The target is a bacterial VOC domain-containing protein.

Target sequence: MGGGLDIWHIAIPVSDLARSEDFYVHKLGFALIGREDSTQKRQIFVSVKPGGFTLVLFQQLKDALAVPRYPDHLAFECEYIEEFRARLVKAGLAYLPRVETLPNGTRRFALSDPDGVQLHFFQGRSMYEAQLKTAESANA

Starting minibinder sequence: MRRDEGRLRLSVYFIPVDGEPRYLLIQYRREDGEYRPVAKFLVPQREVSFENLRDLLRFARRLYDAAS

Folding the sequences together gives this model.
């Protein structure tokens, strides 16, 4: 096959770009790495870390009554999940669920963005990898 | 040619529309050190059920292969 195909951007619609920018950039701490405006839409490009996956938030200026359909959730890996959660509470997200510990030791909490998109943050990215290693060993 | 020259990347828009919801898939290729758009596909969401990016990448790969 030709060269690999990688995801560069995932773009989701928002009802109020300024509100979404405040939430993702100023509250969650995502880096604002770009902005693009046209007669049809306005959008910002945000990233959790340099060189990583880019989330695009766009607001359509035409056909604004269309009903958005979102992914079930977006998941992000955190290195210091309790410190991250505490920072969000300090930034004004006062009713965040507590970090829970899943049976496999993975730690997680979730929240909704201003448009109801579910965001999951977890520490212990090895949960899926550990399960894959167990399945591979059982099948060897 | 640099290692990344000709590399493909995908942008996926979750398009809000009246009626049937769609993805806008934009494929970019690295040419002369920059990513340039080389293909766009507007796809009804009913044609693929996505729970994660892996399923979307498989679908986009099939579109790429069929168009080449």
């Amino acid at each position: 096959m030709g060269g690999g195909l990688d995801i560069w951007h995932i773009a989701i619609p928002v009802s109020d770009l300024a509100r979404s920018e405040d939430f993702y950039v100023h509250k969650l701490g995502f880096a604002l790495i770009g902005r693009e405006d046209s007669t049809q839409k306005r959008q910002i490009f945000v990233s959790v870390k340099p060189g990583g996956f880019t989330l695009v938030l766009f607001q359509q200026l035409k056909d604004a009554l269309a009903v958005p359909r979102y992914p079930d959730h977006l998941a992000f890996e955190c290195e210091y999940i309790e410190e991250f959660r505490a920072r969000l509470v300090k930034a004004g997200l006062a009713y965040l669920p507590r970090v829970e510990t899943l049976p496999n030791g993975t730690r997680r909490f979730a929240l909704s963005d201003p448009d109801g998109v579910q965001l999951h943050f977890f520490q212990g990215r090895s949960m899926y990898e550990a399960q894959l290693k167990t399945a591979e060993s059982a099948n060897a | 040619m640099r290692r990344d020259e000709g590399r493909l990347r995908l942008s996926v828009y979750f398009i809000p529309v009246d009626g049937e919801p769609r993805y806008l898939l934009i494929q970019y290729r690295r040419e002369d050190g920059e990513y340039r758009p080389v293909a766009k596909f507007l796809v009804p969401q009913r044609e693929v059920s996505f729970e994660n990016l892996r399923d979307l990448l498989r679908f986009a790969r099939r579109l790429y292969d069929a168009a080449s």

All structures and binding outcomes here are a computer model's predictions, not measurements.

The first candidate makes two changes in the binder's first strand, R7E/L10I. The model cannot place the starting design reliably on the target, so neither Arg7 nor Leu10 has contacts to describe. The candidate scores below the starting design, which remains the parent sequence, meaning the best design so far and the one that receives the next changes. Glu7 and Ile10 have no dependable placement either, so contacts cannot explain the decline.

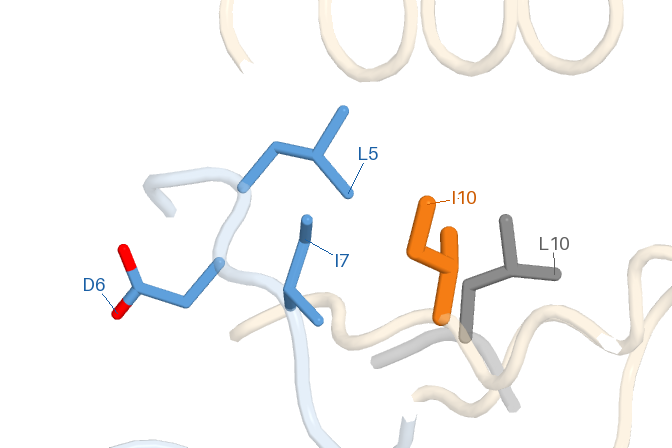
The binder's L10I change, with the old side chain in gray, the new one in orange, and target residues Leu5, Asp6 and Ile7 in blue. These views use one predicted model apiece and draw its polar contacts as dashes; the text goes by what most predictions agree on, which may be fewer bonds.

L10M/L53P pairs a different change at binder position 10 with one in the helix. Again, neither old leucine has reliable contacts. This candidate is predicted to bind far more tightly and becomes the parent sequence. The binder now has a defined position: Met10 rests against target Leu5, and its backbone hydrogen-bonds to the backbone of target Asp6, Trp8 and His9, as in the pairing of strands. Binder Pro53 only grazes target Ile7. A flexible methionine may help the strand settle, or proline may reshape the start of the helix, but the two effects cannot be separated.

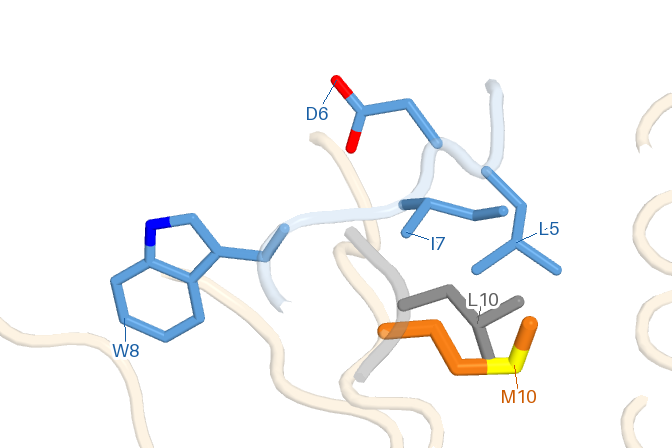
The binder's L10M change beside target Leu5, Asp6, Ile7 and Trp8.

Y13S alters the same strand, where binder Tyr13 lies against target Ala11 and Phe58 and hydrogen-bonds to target Gln43. The modelled interface deteriorates sharply, and the change is dropped. With Ser13, the binder has no convincing position on the target. Serine keeps a hydroxyl group, but it is probably too short to deliver it to the same partner, and it has no ring to cover the nonpolar surface.

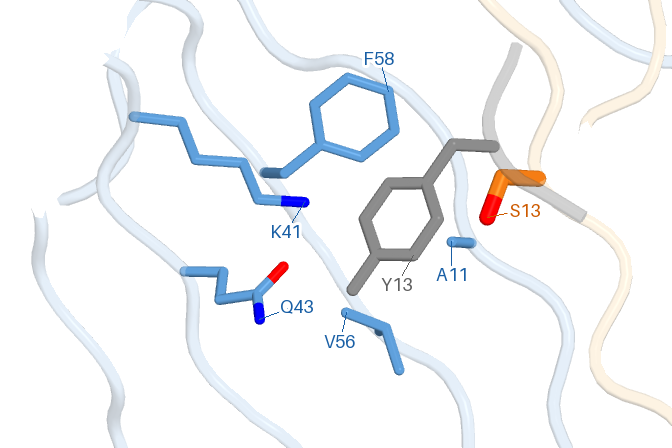
Y13S on the binder, among target Ala11, Lys41, Gln43, Val56 and Phe58.

Near the beginning of that strand comes L8K. Binder Leu8 makes backbone hydrogen bonds with target Gly4 and Asp6 and leans on target Leu5. The candidate scores far below the parent sequence, so leucine stays. The model cannot place the Lys8 version with confidence. Lysine has the same backbone groups to offer, which suggests that the trouble lies in putting a charged side chain where two leucines met.

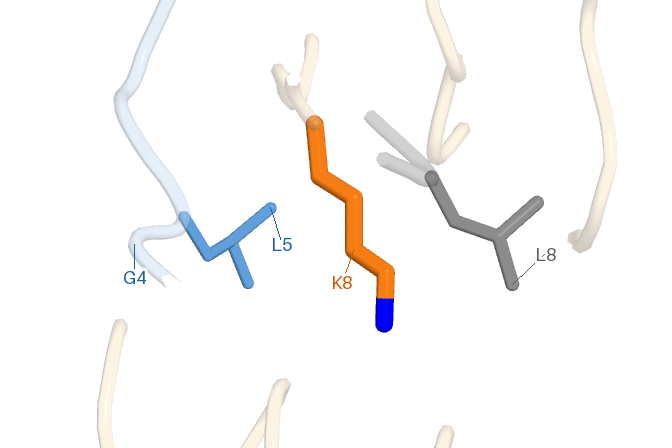
The binder's L8K change next to target Gly4 and Leu5.

E51V changes a binder loop. Glu51 touches target Asp72 and hydrogen-bonds to its backbone, an arrangement that also brings two negative charges close together. The candidate is predicted to bind much more weakly and is set aside. No reliable complex emerges with Val51. Any relief from charge repulsion is apparently outweighed, perhaps by the lost hydrogen bond or by a branched, nonpolar residue fitting the loop poorly.

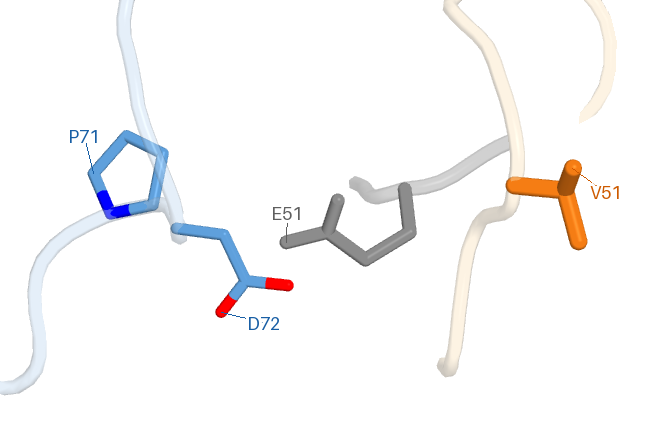
E51V, with the variant laid onto the parent sequence's pose, near target Pro71 and Asp72.

In the binder's second strand, Y28N replaces a tyrosine that sits against target Trp8. The result is a large deterioration in the modelled interface, and Tyr28 is retained. The Asn28 candidate has no trustworthy placement. Tryptophan presents a broad, flat face that suits another aromatic ring, and a small polar amide is probably a poor substitute.

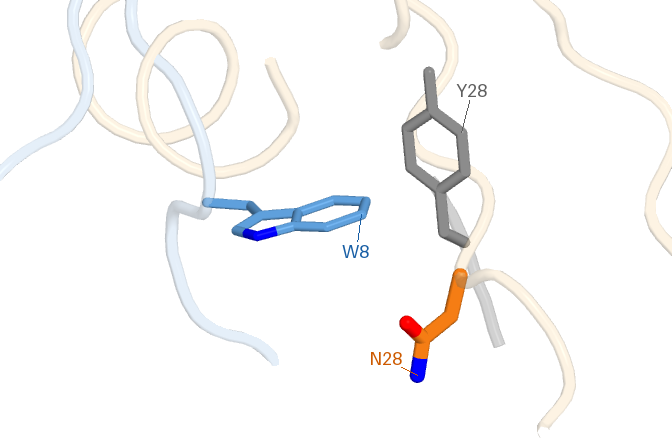
The binder's Y28N change with target Trp8.

F14M returns to the first strand. Binder Phe14 contacts target Ile10 and Pro71, while its backbone pairs with that of target Ala11. This candidate scores far below the parent sequence and is not kept. With Met14, the binder's position becomes uncertain. Since methionine is also hydrophobic, the site seems to need something more specific, plausibly the bulk and rigidity of the ring.

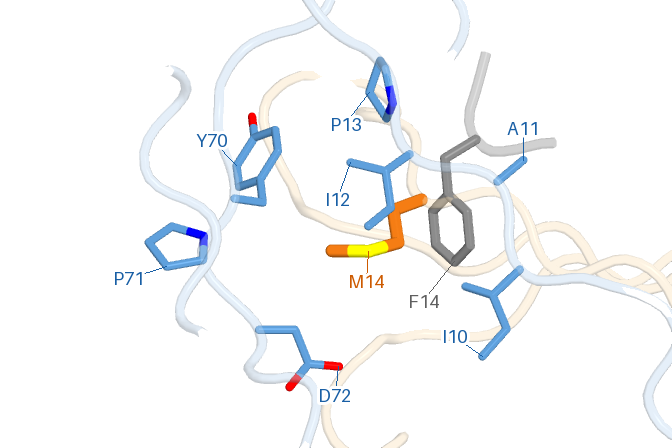
F14M on the binder, with target residues including Ile10, Ala11, Tyr70 and Pro71.

Y13S/F14W/P21I/E51D alters several contacts at once. Binder Tyr13 meets target Ala11, Gln43 and Phe58, and binder Phe14 meets target Ile10, Ala11 and Pro71. In the binder's loops, Pro21 rests on target Arg69 and Glu51 on target Asp72. The combination is predicted to bind far more weakly, leaving the parent sequence as it is. None of the new residues can be placed reliably. Y13S alone already produces this kind of loss, so the result says little about the other three changes.

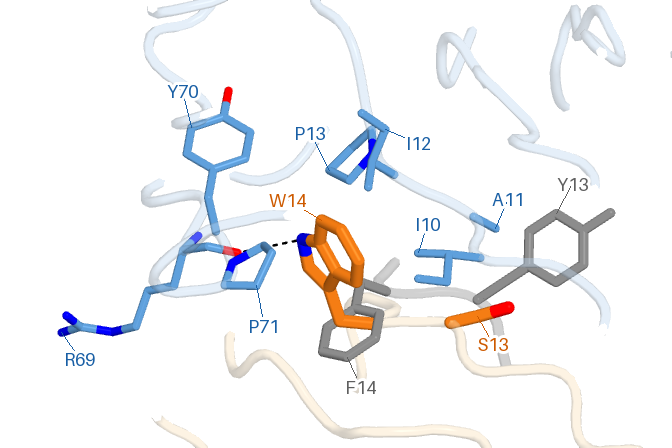
The binder's F14W and Y13S changes, with target residues including Ile10, Ala11, Arg69, Tyr70 and Pro71.

D32G removes the side chain of a binder loop residue, Asp32, that has no lasting contact with the target. The modelled interface improves, and the change joins the parent sequence. Gly32 makes no consistent contact either, so the interface offers no direct explanation. Glycine can adopt backbone angles that are difficult for other residues, and it may ease the turn between the binder's second and third strands.

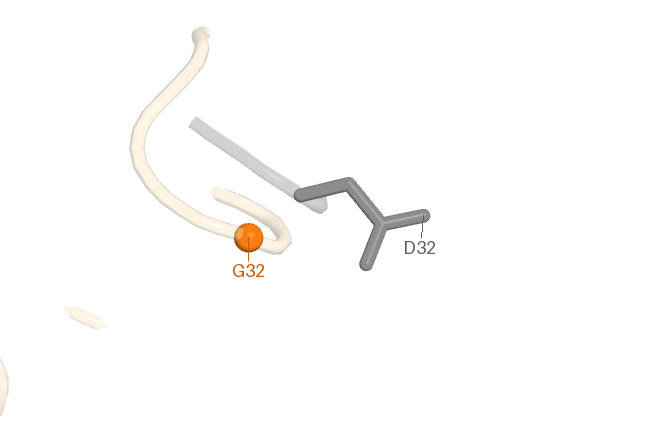
The binder's D32G change, with no target residue near enough to be drawn.

Y13S/I15L changes two side chains on the same face of the first strand. In the current parent sequence, Tyr13 touches target Ala11, Lys41 and Phe58 and hydrogen-bonds to target Gln43, while binder Ile15 also lies against target Phe58. The candidate scores far below its parent and is discarded. The model finds no dependable arrangement for it. Losing the tyrosine could account for that by itself, which leaves the effect of Leu15 unknown.

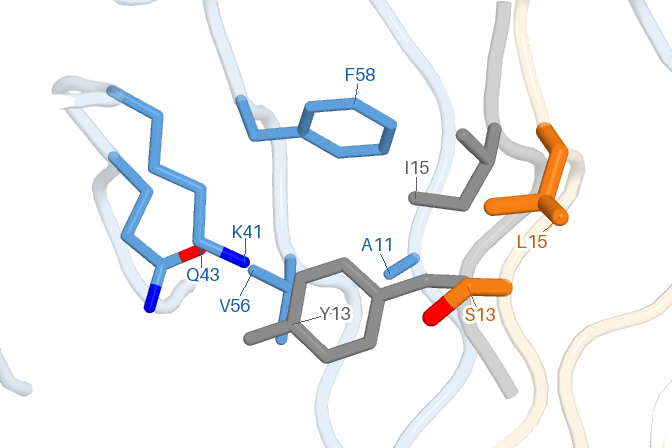
Y13S and I15L on the binder, facing target Ala11, Lys41, Gln43, Val56 and Phe58.

P37E/A39Q/R61E/Y64F combines two changes in the binder's third strand with two in its helix. Pro37, Ala39 and Tyr64 have no persistent target contacts, and Arg61 only brushes target Gly3, Gly4 and Leu5. This candidate is predicted to bind more tightly, and all four changes are carried forward.

Binder Glu61 now hydrogen-bonds to the backbone of target Leu5, and both it and binder Phe64 press against that leucine. Binder Glu37 and Gln39 do not engage the target consistently. Elsewhere, binder Leu8 loses its backbone hydrogen bond with target Asp6, and binder Glu51 loses its bond to the backbone of target Asp72, so neither seems essential here. Better burial of target Leu5 is a plausible source of the gain, although no single change can be credited.

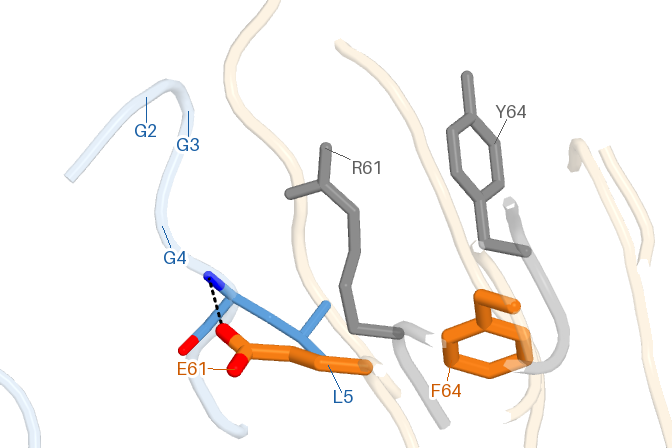
The binder's R61E and Y64F changes beside target Gly2, Gly3, Gly4 and Leu5.

Y13R puts a long, positively charged side chain in place of binder Tyr13, which contacts target Ala11, Gln43 and Phe58 and hydrogen-bonds to the glutamine. The modelled interface deteriorates greatly, so tyrosine stays. Arg13 still reaches target Ala11 and Phe58, but it lacks the hydrogen bond and sits near the positive charge of target Lys41. Binder Met10 gains a contact with target Ile7, while binder Ile15, Pro16 and Glu51 lose their packing against target Phe58, Ala66 and Asp72, respectively. Taken with the serine result, this suggests that neither length nor a hydroxyl is sufficient: the site appears to favor an uncharged ring with a polar tip.

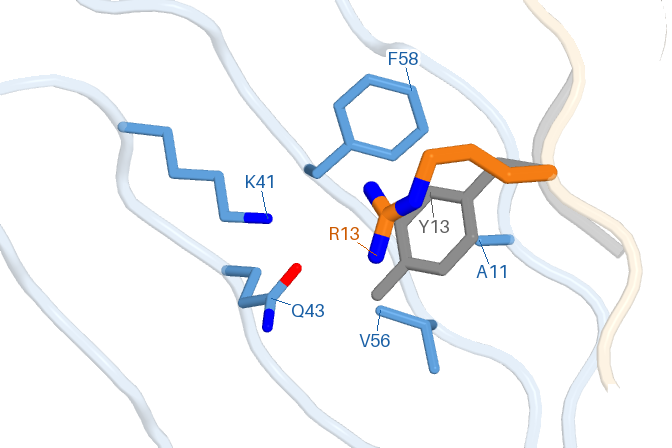
The binder's Y13R change among target Ala11, Lys41, Gln43, Val56 and Phe58.

E34V lies in the binder's third strand, where Glu34 has no regular partner on the target. The candidate scores above the parent sequence and takes its place. Val34 has no such partner either, so contacts do not account for the gain. Valine generally favors strand conformations and may steady the binder's own sheet.

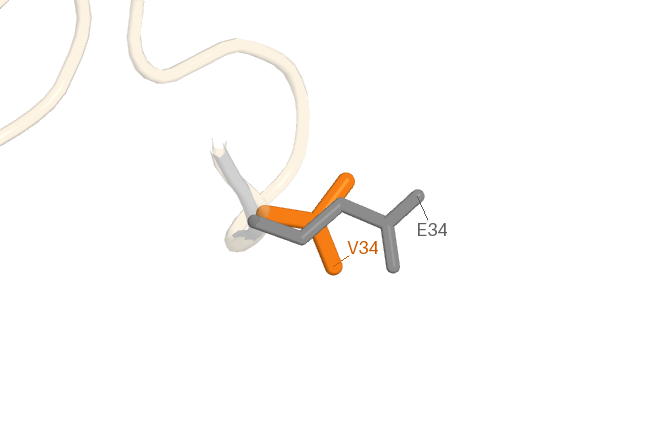
E34V on the binder, with no target residue close enough to appear.

In the helix, L57R replaces binder Leu57, which nestles against target Leu5, Asp6 and Ile7. The candidate is predicted to bind much more weakly, and the change is not adopted. Of those partners, Arg57 keeps only Leu5, and it forms no salt bridge with the aspartate. Binder Leu8 regains its backbone bond with target Asp6 and binder Val12 picks up target Ile10, but binder Ile15 and Pro16 lose touch with target Phe58 and Ala66. A long, charged side chain probably fits this largely nonpolar patch poorly and may shift the binder enough to loosen the far end of its first strand.

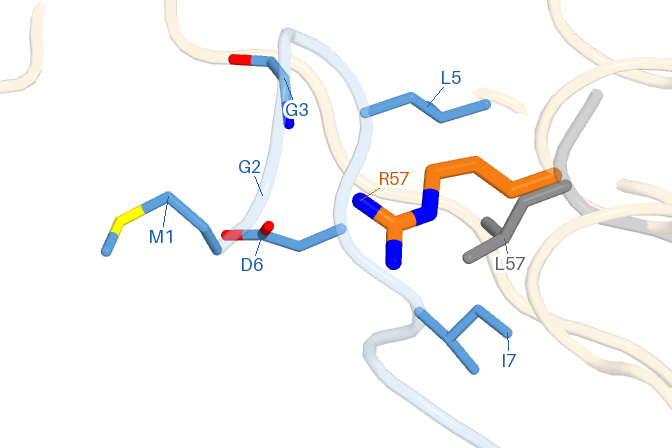
The binder's L57R change, with target residues including Leu5, Asp6 and Ile7.

P16A falls in the loop just after the first strand, where binder Pro16 touches target Pro13, Phe58, Gln60, Ala66 and Pro68. It scores below the parent sequence, which keeps its proline. Ala16 still contacts target Ala66 and Pro68 and makes a backbone hydrogen bond to target Gln60, but no longer reaches target Pro13 or Phe58. Binder Met10, Val12 and Ile15 gain contacts with target Ile7, Ile10 and Gln60, respectively, and the charge of binder Glu51 is no longer close to target Asp72. Binder Phe50, however, loses target Ile10 and Pro71. The gains apparently fail to make up for the packing and rigidity that the proline ring provides.

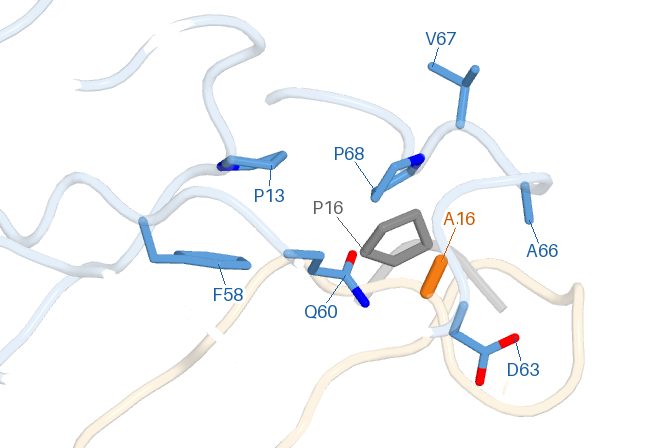
P16A on the binder, with target residues including Pro13, Phe58, Gln60, Ala66 and Pro68.

Y13S/I15L now recurs on the updated parent sequence. Binder Tyr13 still lies against target Ala11 and Phe58 and hydrogen-bonds to target Gln43, and binder Ile15 still meets target Phe58. The modelled interface deteriorates steeply, and neither change is kept. Ser13 makes only glancing contact with target Ala11, and Leu15 has no stable partner. Further along the strand, binder Leu8 loses its contact with target Leu5, and binder Ser11 loses its hydrogen bond to target His9. The packing around target Phe58 may therefore help hold the whole strand in place.

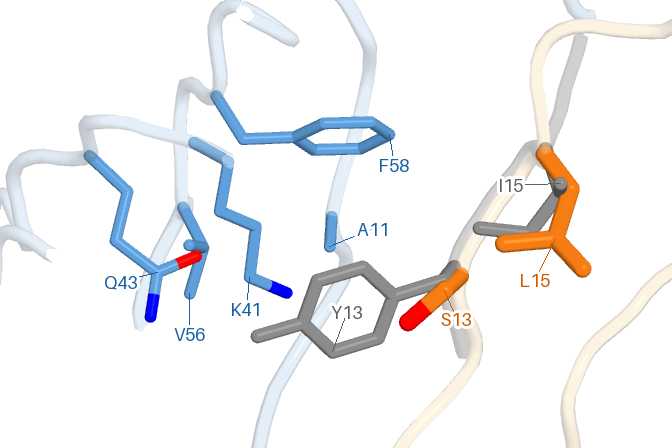
The binder's Y13S and I15L changes near target Ala11, Lys41, Gln43, Val56 and Phe58.

The best design overall is the parent sequence established by E34V, carrying L10M/D32G/E34V/P37E/A39Q/L53P/R61E/Y64F. It is predicted to bind far more tightly than the starting design, and its interface is modelled with confidence.

Final sequence: MRRDEGRLRMSVYFIPVDGEPRYLLIQYRREGGVYREVQKFLVPQREVSFENPRDLLRFAERLFDAAS

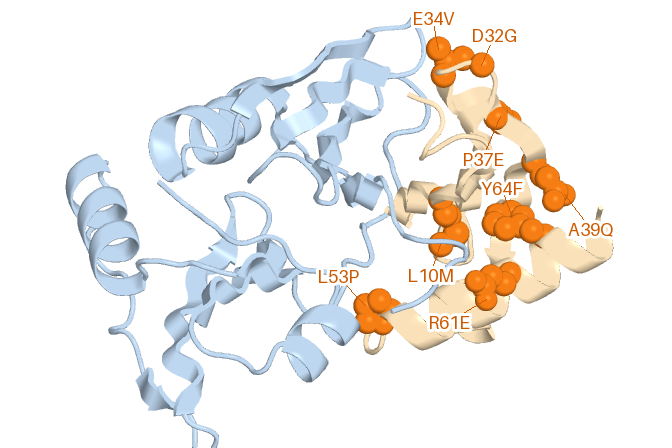
The whole final complex, with the target in pale blue, the binder in pale orange, and side chains that differ from the start as orange spheres.

For this target, the predictions favor a binder strand that pairs with the target backbone between Asp6 and Ala11, here through binder Met10, Val12 and Phe14. Around that pairing, they favor ring-shaped side chains on the binder: Tyr13 against target Ala11 and Phe58 with a hydrogen bond to target Gln43, Phe14 against target Tyr70 and Pro71, Pro16 among target Pro13, Phe58 and Pro68, and Tyr28 on target Trp8. Target Leu5 appears best served by a mostly nonpolar enclosure of binder Leu8, Met10, Leu57 and Phe64, with binder Glu61 bonding to its backbone. Within that group, only the two leucines are tested individually.

Other contacts in the final model also lack individual tests. Binder Arg7 and Arg9 form salt bridges with target Asp6, and binder Ser11 hydrogen-bonds to target His9. Binder Ile15 and Tyr35 meet target Phe58 and Trp8, respectively, and binder Phe50 covers target Ile7, Ile10 and Pro71.

The predictions argue against positive charges at binder positions 8, 13 and 57, against giving up the rings at 13, 14, 16 and 28, and against valine in place of Glu51, despite the like charge nearby. Away from the interface, they favor glycine at loop position 32 and valine at strand position 34, possibly because these support the fold that presents the binding strand.